# Side Chains at the Interface of a Minibinder and a DUF6306 Protein

The starting design is a helical minibinder of 70 residues that rests its first and third helices against a DUF6306 domain-containing protein from Rhodospirillales.

Target sequence: MNAVDRKRAVSSDQNTDDHGDLRAPRFDGPLSDSELDELINLLIETIRAGAKVAAVFACRASCQNKRGMYLDIQADASKAIQTLSRLLKARGVEPSDATNGFFDRAMELPERADRIAFFLRGQSWLLATLREALPHLQDAEISAAFADCIEQVERNRERAQSYMNGL

Starting binder sequence: MSEQKIMLIEAAYILISEFKDNGYDDDYEYYMAEYEKIMNSGKEPTLKQLKSLISRVIDRELEIKAENNQ

Here is the predicted structure of the unmutated complex.
Amino acid sequence: MNAVDRKRAVSSDQNTDDHGDLRAPRFDGPLSDSELDELINLLIETIRAGAKVAAVFACRASCQNKRGMYLDIQADASKAIQTLSRLLKARGVEPSDATNGFFDRAMELPERADRIAFFLRGQSWLLATLREALPHLQDAEISAAFADCIEQVERNRERAQSYMNGL
Amino acid sequence: MSEQKIMLIEAAYILISEFKDNGYDDDYEYYMAEYEKIMNSGKEPTLKQLKSLISRVIDRELEIKAENNQ
Repeated sequence: MNAVDRKRAVSSDQNTDDHGDLRAPRFDGPLSDSELDELINLLIETIRAGAKVAAVFACRASCQNKRGMYLDIQADASKAIQTLSRLLKARGVEPSDATNGFFDRAMELPERADRIAFFLRGQSWLLATLREALPHLQDAEISAAFADCIEQVERNRERAQSYMNGL
Repeated sequence: MSEQKIMLIEAAYILISEFKDNGYDDDYEYYMAEYEKIMNSGKEPTLKQLKSLISRVIDRELEIKAENNQ
């Protein structure tokens, strides 16, 4: 039997995955207060990292439509961070001002196509995480914020996938 | 110099220049000075230096957007 040590692709000090892939957390039932607060901060940090990647990509976009998409992703991210931060403050919890290592990981990839593919995997991670958490939320305002984020990430991922052939 | 360093050097310059274009002259001067310290050091910039600069620039941009959305 091999108890395999595995590296997680999503950067946090505690996150590893089986093979360097981004893996969404799994929940067995309602989140405790601390689990919820930690999840919201993880989402804030990951959304912030994605906004930074999108901002860099917008600077390098080959056409106006791609540039506009990345700017829209950054704008959606700013609004989501504000909403989630406000929800944490209402709970007496300080929102994270950190960026997790998703940004560092994306920028270290030497090939443009690999950076874009990794960014899309990060968007898919956000979507999977939000969807996994949503049925376990007890607060209507937090549930609505997660549902709004799901809609935005779905739309942004669909737009970004439509451009993959034009790398 | 690697393509990712070139990308980050160009992105940093563009993002910092947007502060001036949008009327944030103090932010422009501050981050341009930080950029110039890296670019004029006599050594090739490291990925760590470039990522750190860009991350701080975008943090400031997000902060400004949040203030303007209040």

On binder helix 1, M7, L8, A11, I14 and L15 form a nonpolar strip over target V56, C59 and M107, while E3, E10 and E18 pair with target arginines. Helix 3 runs from binder K51, which pairs with target D104 and E108, past target K52 and on toward Q74, S78 and Q82.

All structures are computed, and effects on binding are judged by a model's score, with nothing measured. Each candidate carries one binder substitution and is compared with the current lead, initially the starting design.

## 1. I6R

With I6R in helix 1, the candidate is predicted to bind far worse. The isoleucine only grazes target R60, and the arginine finds no lasting partner. A positive charge near the target's arginines may be unfavorable, but the contacts alone do not explain so large a loss.

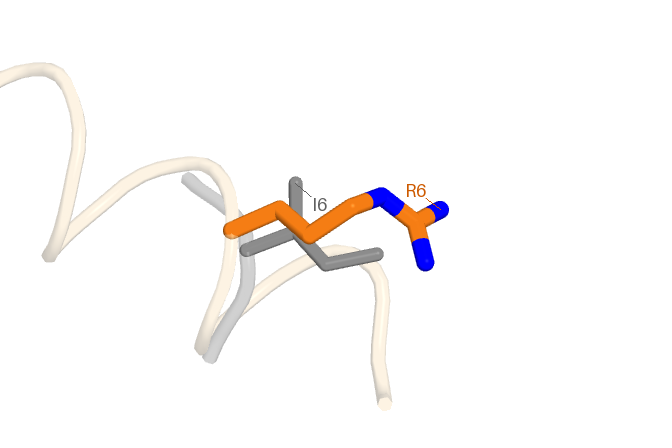
I6R, with the old side chain in gray and the new in orange; target residues, blue in close-ups, are too distant to appear here. Throughout, dashed lines are the polar contacts of just the one model drawn; the description keeps to bonds found in a majority of the models.

## 2. D59E

The helix 3 substitution D59E is far inferior by the score. Both acids form a salt bridge with target K52, but with glutamate, binder S55 loses its backbone hydrogen bond to K52 and binder A66 loses contact with target Q82. The extra methylene probably shifts how the helix sits, so conserving a charge need not conserve the fit.

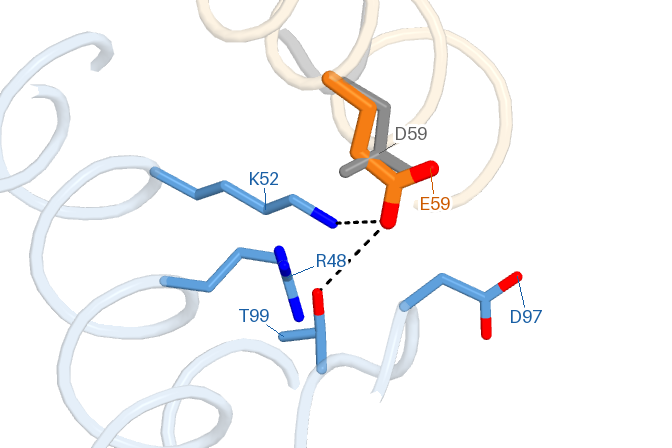
D59E with target R48, K52, D97 and T99.

## 3. L62N

Predicted binding is much worse with L62N. The leucine on helix 3 lies against target S78, whereas the asparagine candidate cannot be placed reliably on the target. A shorter, polar side chain plausibly removes packing that steadies this part of the helix.

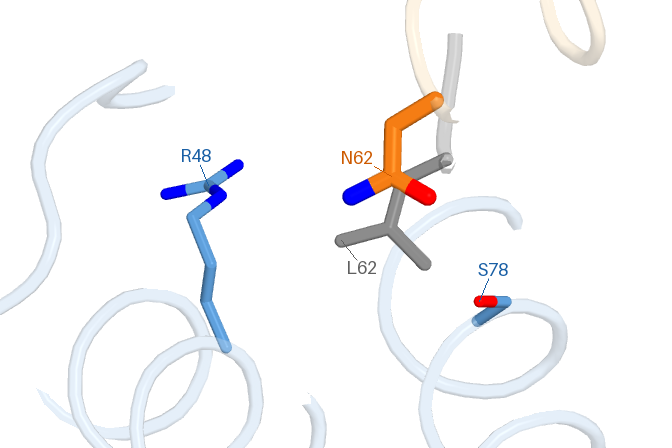
L62N beside target R48 and S78.

## 4. I54Y

I54Y, also in helix 3, gives a greatly inferior score. The isoleucine makes only glancing contact with target V56 and F103, and with tyrosine the model finds no dependable binding arrangement. A residue that hardly touches the target may still occupy a space too tight for an aromatic ring.

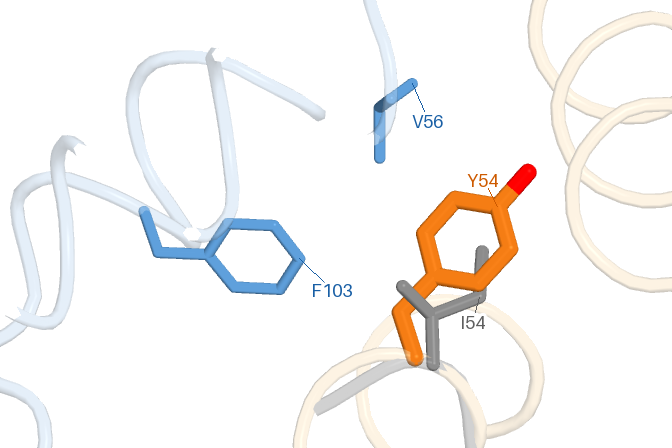
I54Y laid onto the current lead's pose, with target V56 and F103.

## 5. Y30K

The candidate bearing Y30K is predicted to bind better and becomes the current lead. Position 30 lies on helix 2, where neither tyrosine nor lysine keeps any contact with the target. The contacts do not explain the gain, though an indirect effect on the binder's fold or charge is possible.

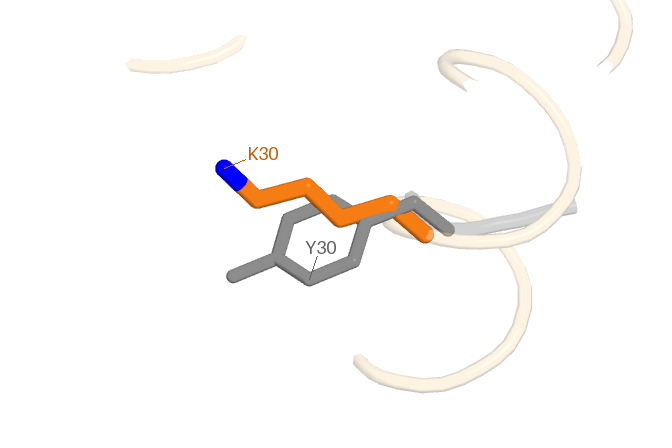
Y30K, with no target residue near enough to be drawn.

## 6. S55W

By the score, S55W is far inferior to the current lead. This helix 3 serine hydrogen-bonds to target K52 and nestles against K52 and F103. Tryptophan leaves the binder's placement uncertain, presumably because it both removes the hydroxyl and crowds a close approach between the proteins.

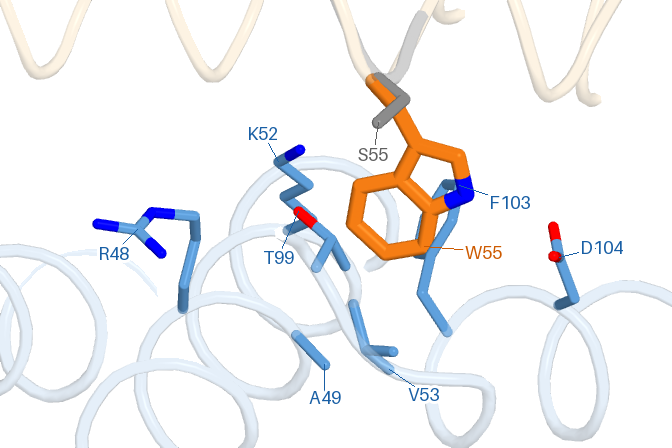
S55W overlaid on the current lead's pose, among target residues including K52, T99 and F103.

## 7. E61A

Shortening a helix 3 side chain with E61A makes predicted binding much worse. The glutamate hydrogen-bonds to target Q74, while alanine has no stable contact. Neighboring binder L62 also loses its packing against target S78, suggesting that the damage spreads beyond one interaction.

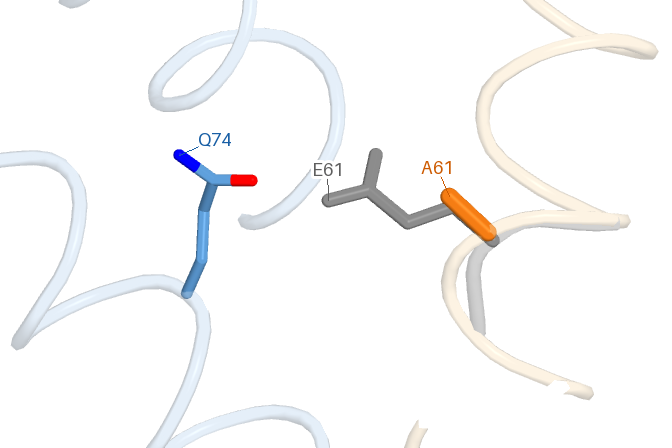
E61A next to target Q74.

## 8. Q4N

Q4N, near the start of helix 1, is superior by the score and joins Y30K in the current lead. Just before this substitution, the glutamine rests against target P110. Asparagine instead hydrogen-bonds to the backbone of target M107 and E108, and binder M7 gains packing against M107. The shorter amide appears to have a suitable reach for the end of a target helix, where backbone carbonyls are often free to accept hydrogen bonds.

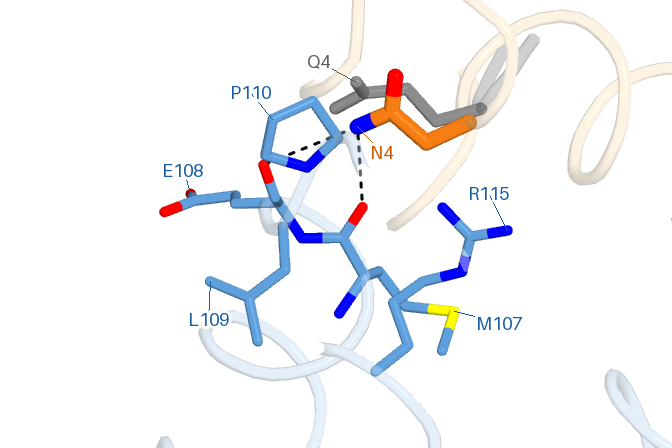
Q4N with target M107, E108, L109, P110 and R115.

## 9. E3M

The E3M candidate is expected to bind worse. The helix 1 glutamate forms salt bridges with target R60 and R115, whereas methionine makes no persistent contact, and binder M7 slips away from target M107. An uncharged side chain of similar length seems unable to anchor this end of the helix as well.

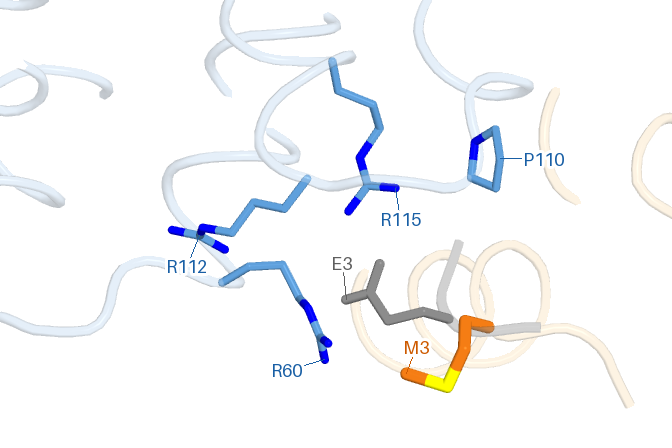
E3M near target R60, P110, R112 and R115.

## 10. E10Y

A far inferior score follows from E10Y in helix 1. Tyrosine still lies against target R60, but the glutamate's salt bridge to that residue is gone. Aromatic rings can pair well with arginine, yet here charge pairing appears to be worth much more.

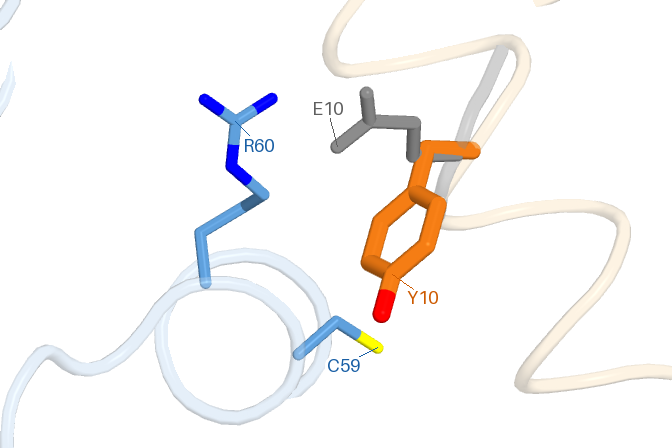
E10Y beside target C59 and R60.

## 11. K65D

With K65D, late in helix 3, the design is predicted to bind better, and the current lead now carries it alongside Q4N and Y30K. The lysine merely brushes target Q74, S78 and Q82, while aspartate hydrogen-bonds to S78 and Q82. Its short side chain likely presents an acceptor to the target's hydroxyl and amide with little flexibility to lose.

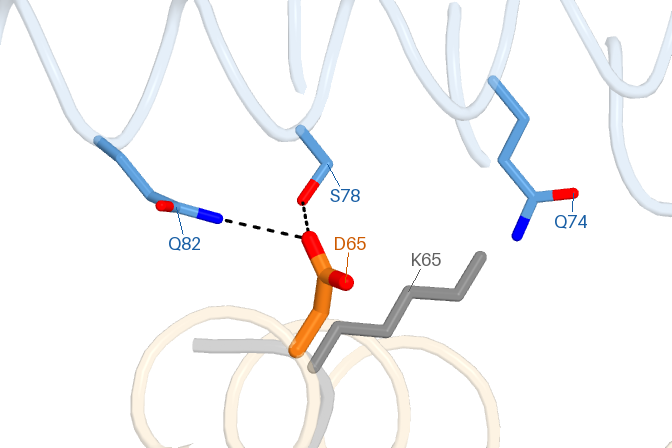
K65D with target Q74, S78 and Q82.

## 12. E61Q

E61Q leaves the score about level, so the current lead keeps its glutamate. The hydrogen bond from helix 3 to target Q74 fades to a marginal contact. Since glutamine is tolerated and alanine is not, a long polar side chain seems to matter more here than the charge or that particular bond.

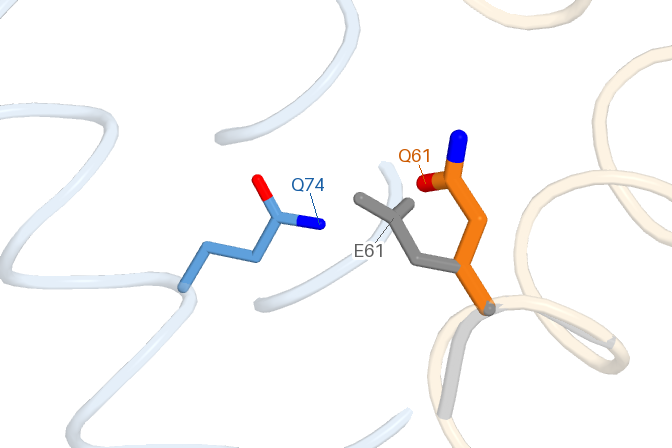
E61Q alongside target Q74.

## 13. N4E

The helix 1 substitution N4E is predicted to make binding far worse. Asparagine hydrogen-bonds to the backbone of target M107 and E108, but the glutamate candidate yields no trustworthy complex. Unlike asparagine and glutamine, a charged glutamate side chain cannot donate a hydrogen bond, and it may be repelled by the backbone carbonyls and target E108.

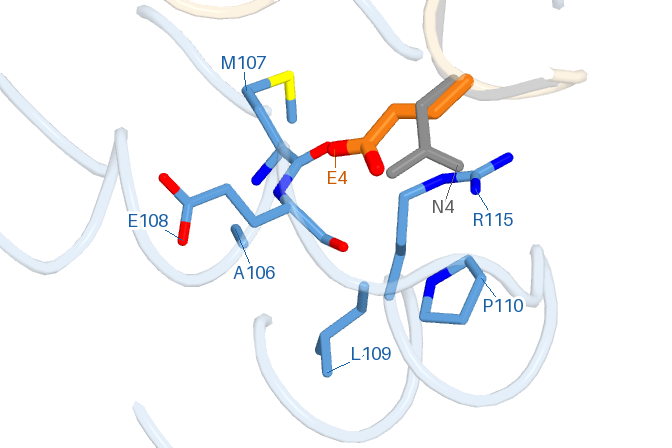
N4E superimposed on the current lead's pose, with target A106 through P110 and R115.

## 14. A11I

A11I, in the middle of helix 1, proves much inferior by the score. Alanine fits against target V56 and C59, and with isoleucine the binder has no well-defined placement. The branched side chain probably holds the helices apart, even though its nonpolar chemistry suits the patch.

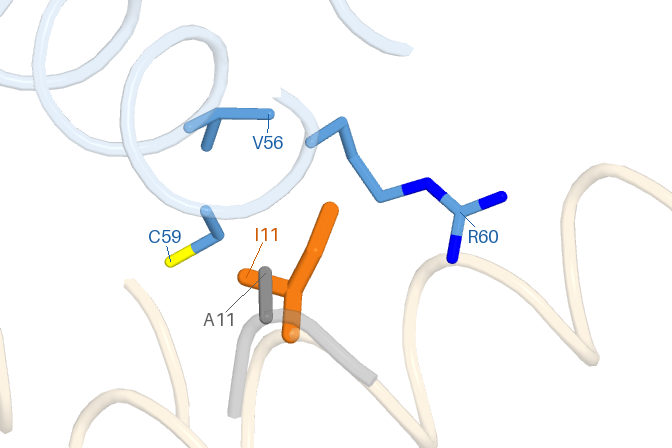
A11I with target V56, C59 and R60.

## 15. A11Y

The A11Y candidate is predicted to bind far worse. Alanine's packing against target V56 and C59 again gives way to an uncertain complex. That both a branched and an aromatic replacement fare poorly points to size as the constraint.

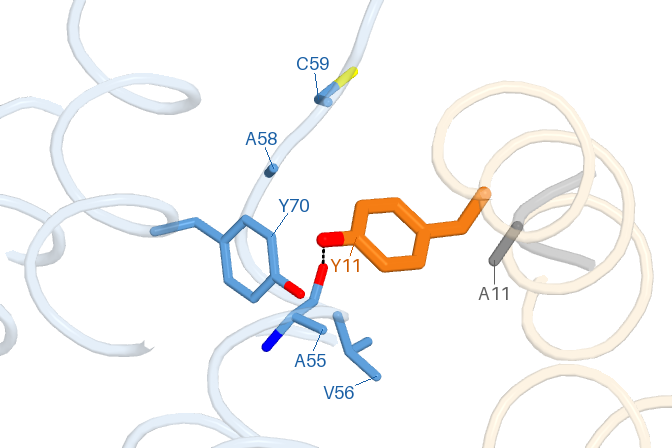
A11Y among target A55, V56, A58, C59 and Y70.

## 16. I54V

I54V scores about the same as the current lead and is not carried forward. Valine, like isoleucine, only skims target V56 and F103, and added packing of binder K51 against target D104 brings no clear benefit. Taken with I54Y, this suggests that the helix 3 position tolerates a little trimming but not a large ring.

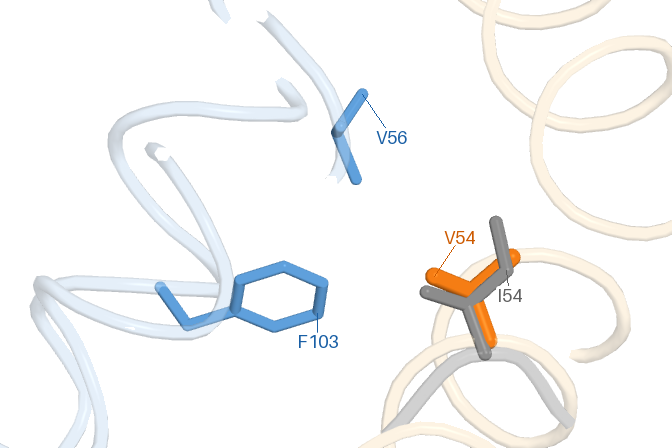
I54V beside target V56 and F103.

## The final design

The best design overall combines Q4N, Y30K and K65D. It is predicted to bind far better than the start, and its interface is modelled with confidence, including a further hydrogen bond from binder N69 to target Q82.

Final binder sequence: MSENKIMLIEAAYILISEFKDNGYDDDYEKYMAEYEKIMNSGKEPTLKQLKSLISRVIDRELEIDAENNQ

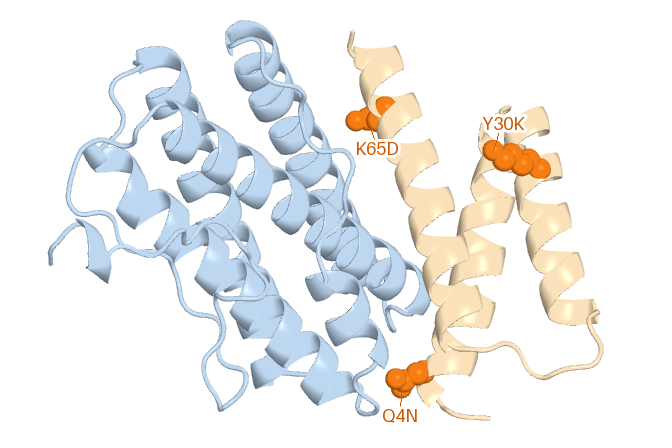
The whole final complex, with the target in pale blue, the binder in pale orange and the side chains that differ from the start as orange spheres.

## What this target wants from a binder

On binder helix 1, the predictions favor acids at positions 3 and 10 facing target R60 and R115, a short amide at 4 for the target backbone, and a small alanine at 11. Binder M7, L8, I14 and L15 supply nonpolar packing, and E18 and K51 add salt bridges, although no candidate tests these six.

On helix 3, they favor serine at 55 and aspartate at 59 around target K52, isoleucine or valine at 54, glutamate or glutamine at 61, leucine at 62, and aspartate at 65 for target S78 and Q82. Lysine at 30 is preferred to tyrosine for reasons the interface does not reveal.

The predictions argue against bulk at binder positions 11, 54 and 55, glutamate at 4 or 59, arginine at 6, alanine at 61, asparagine at 62, and giving up the acids at 3 and 10. Overall, they favor small side chains where the helices meet closely, and polar ones whose length and chemistry both match their partners on the target.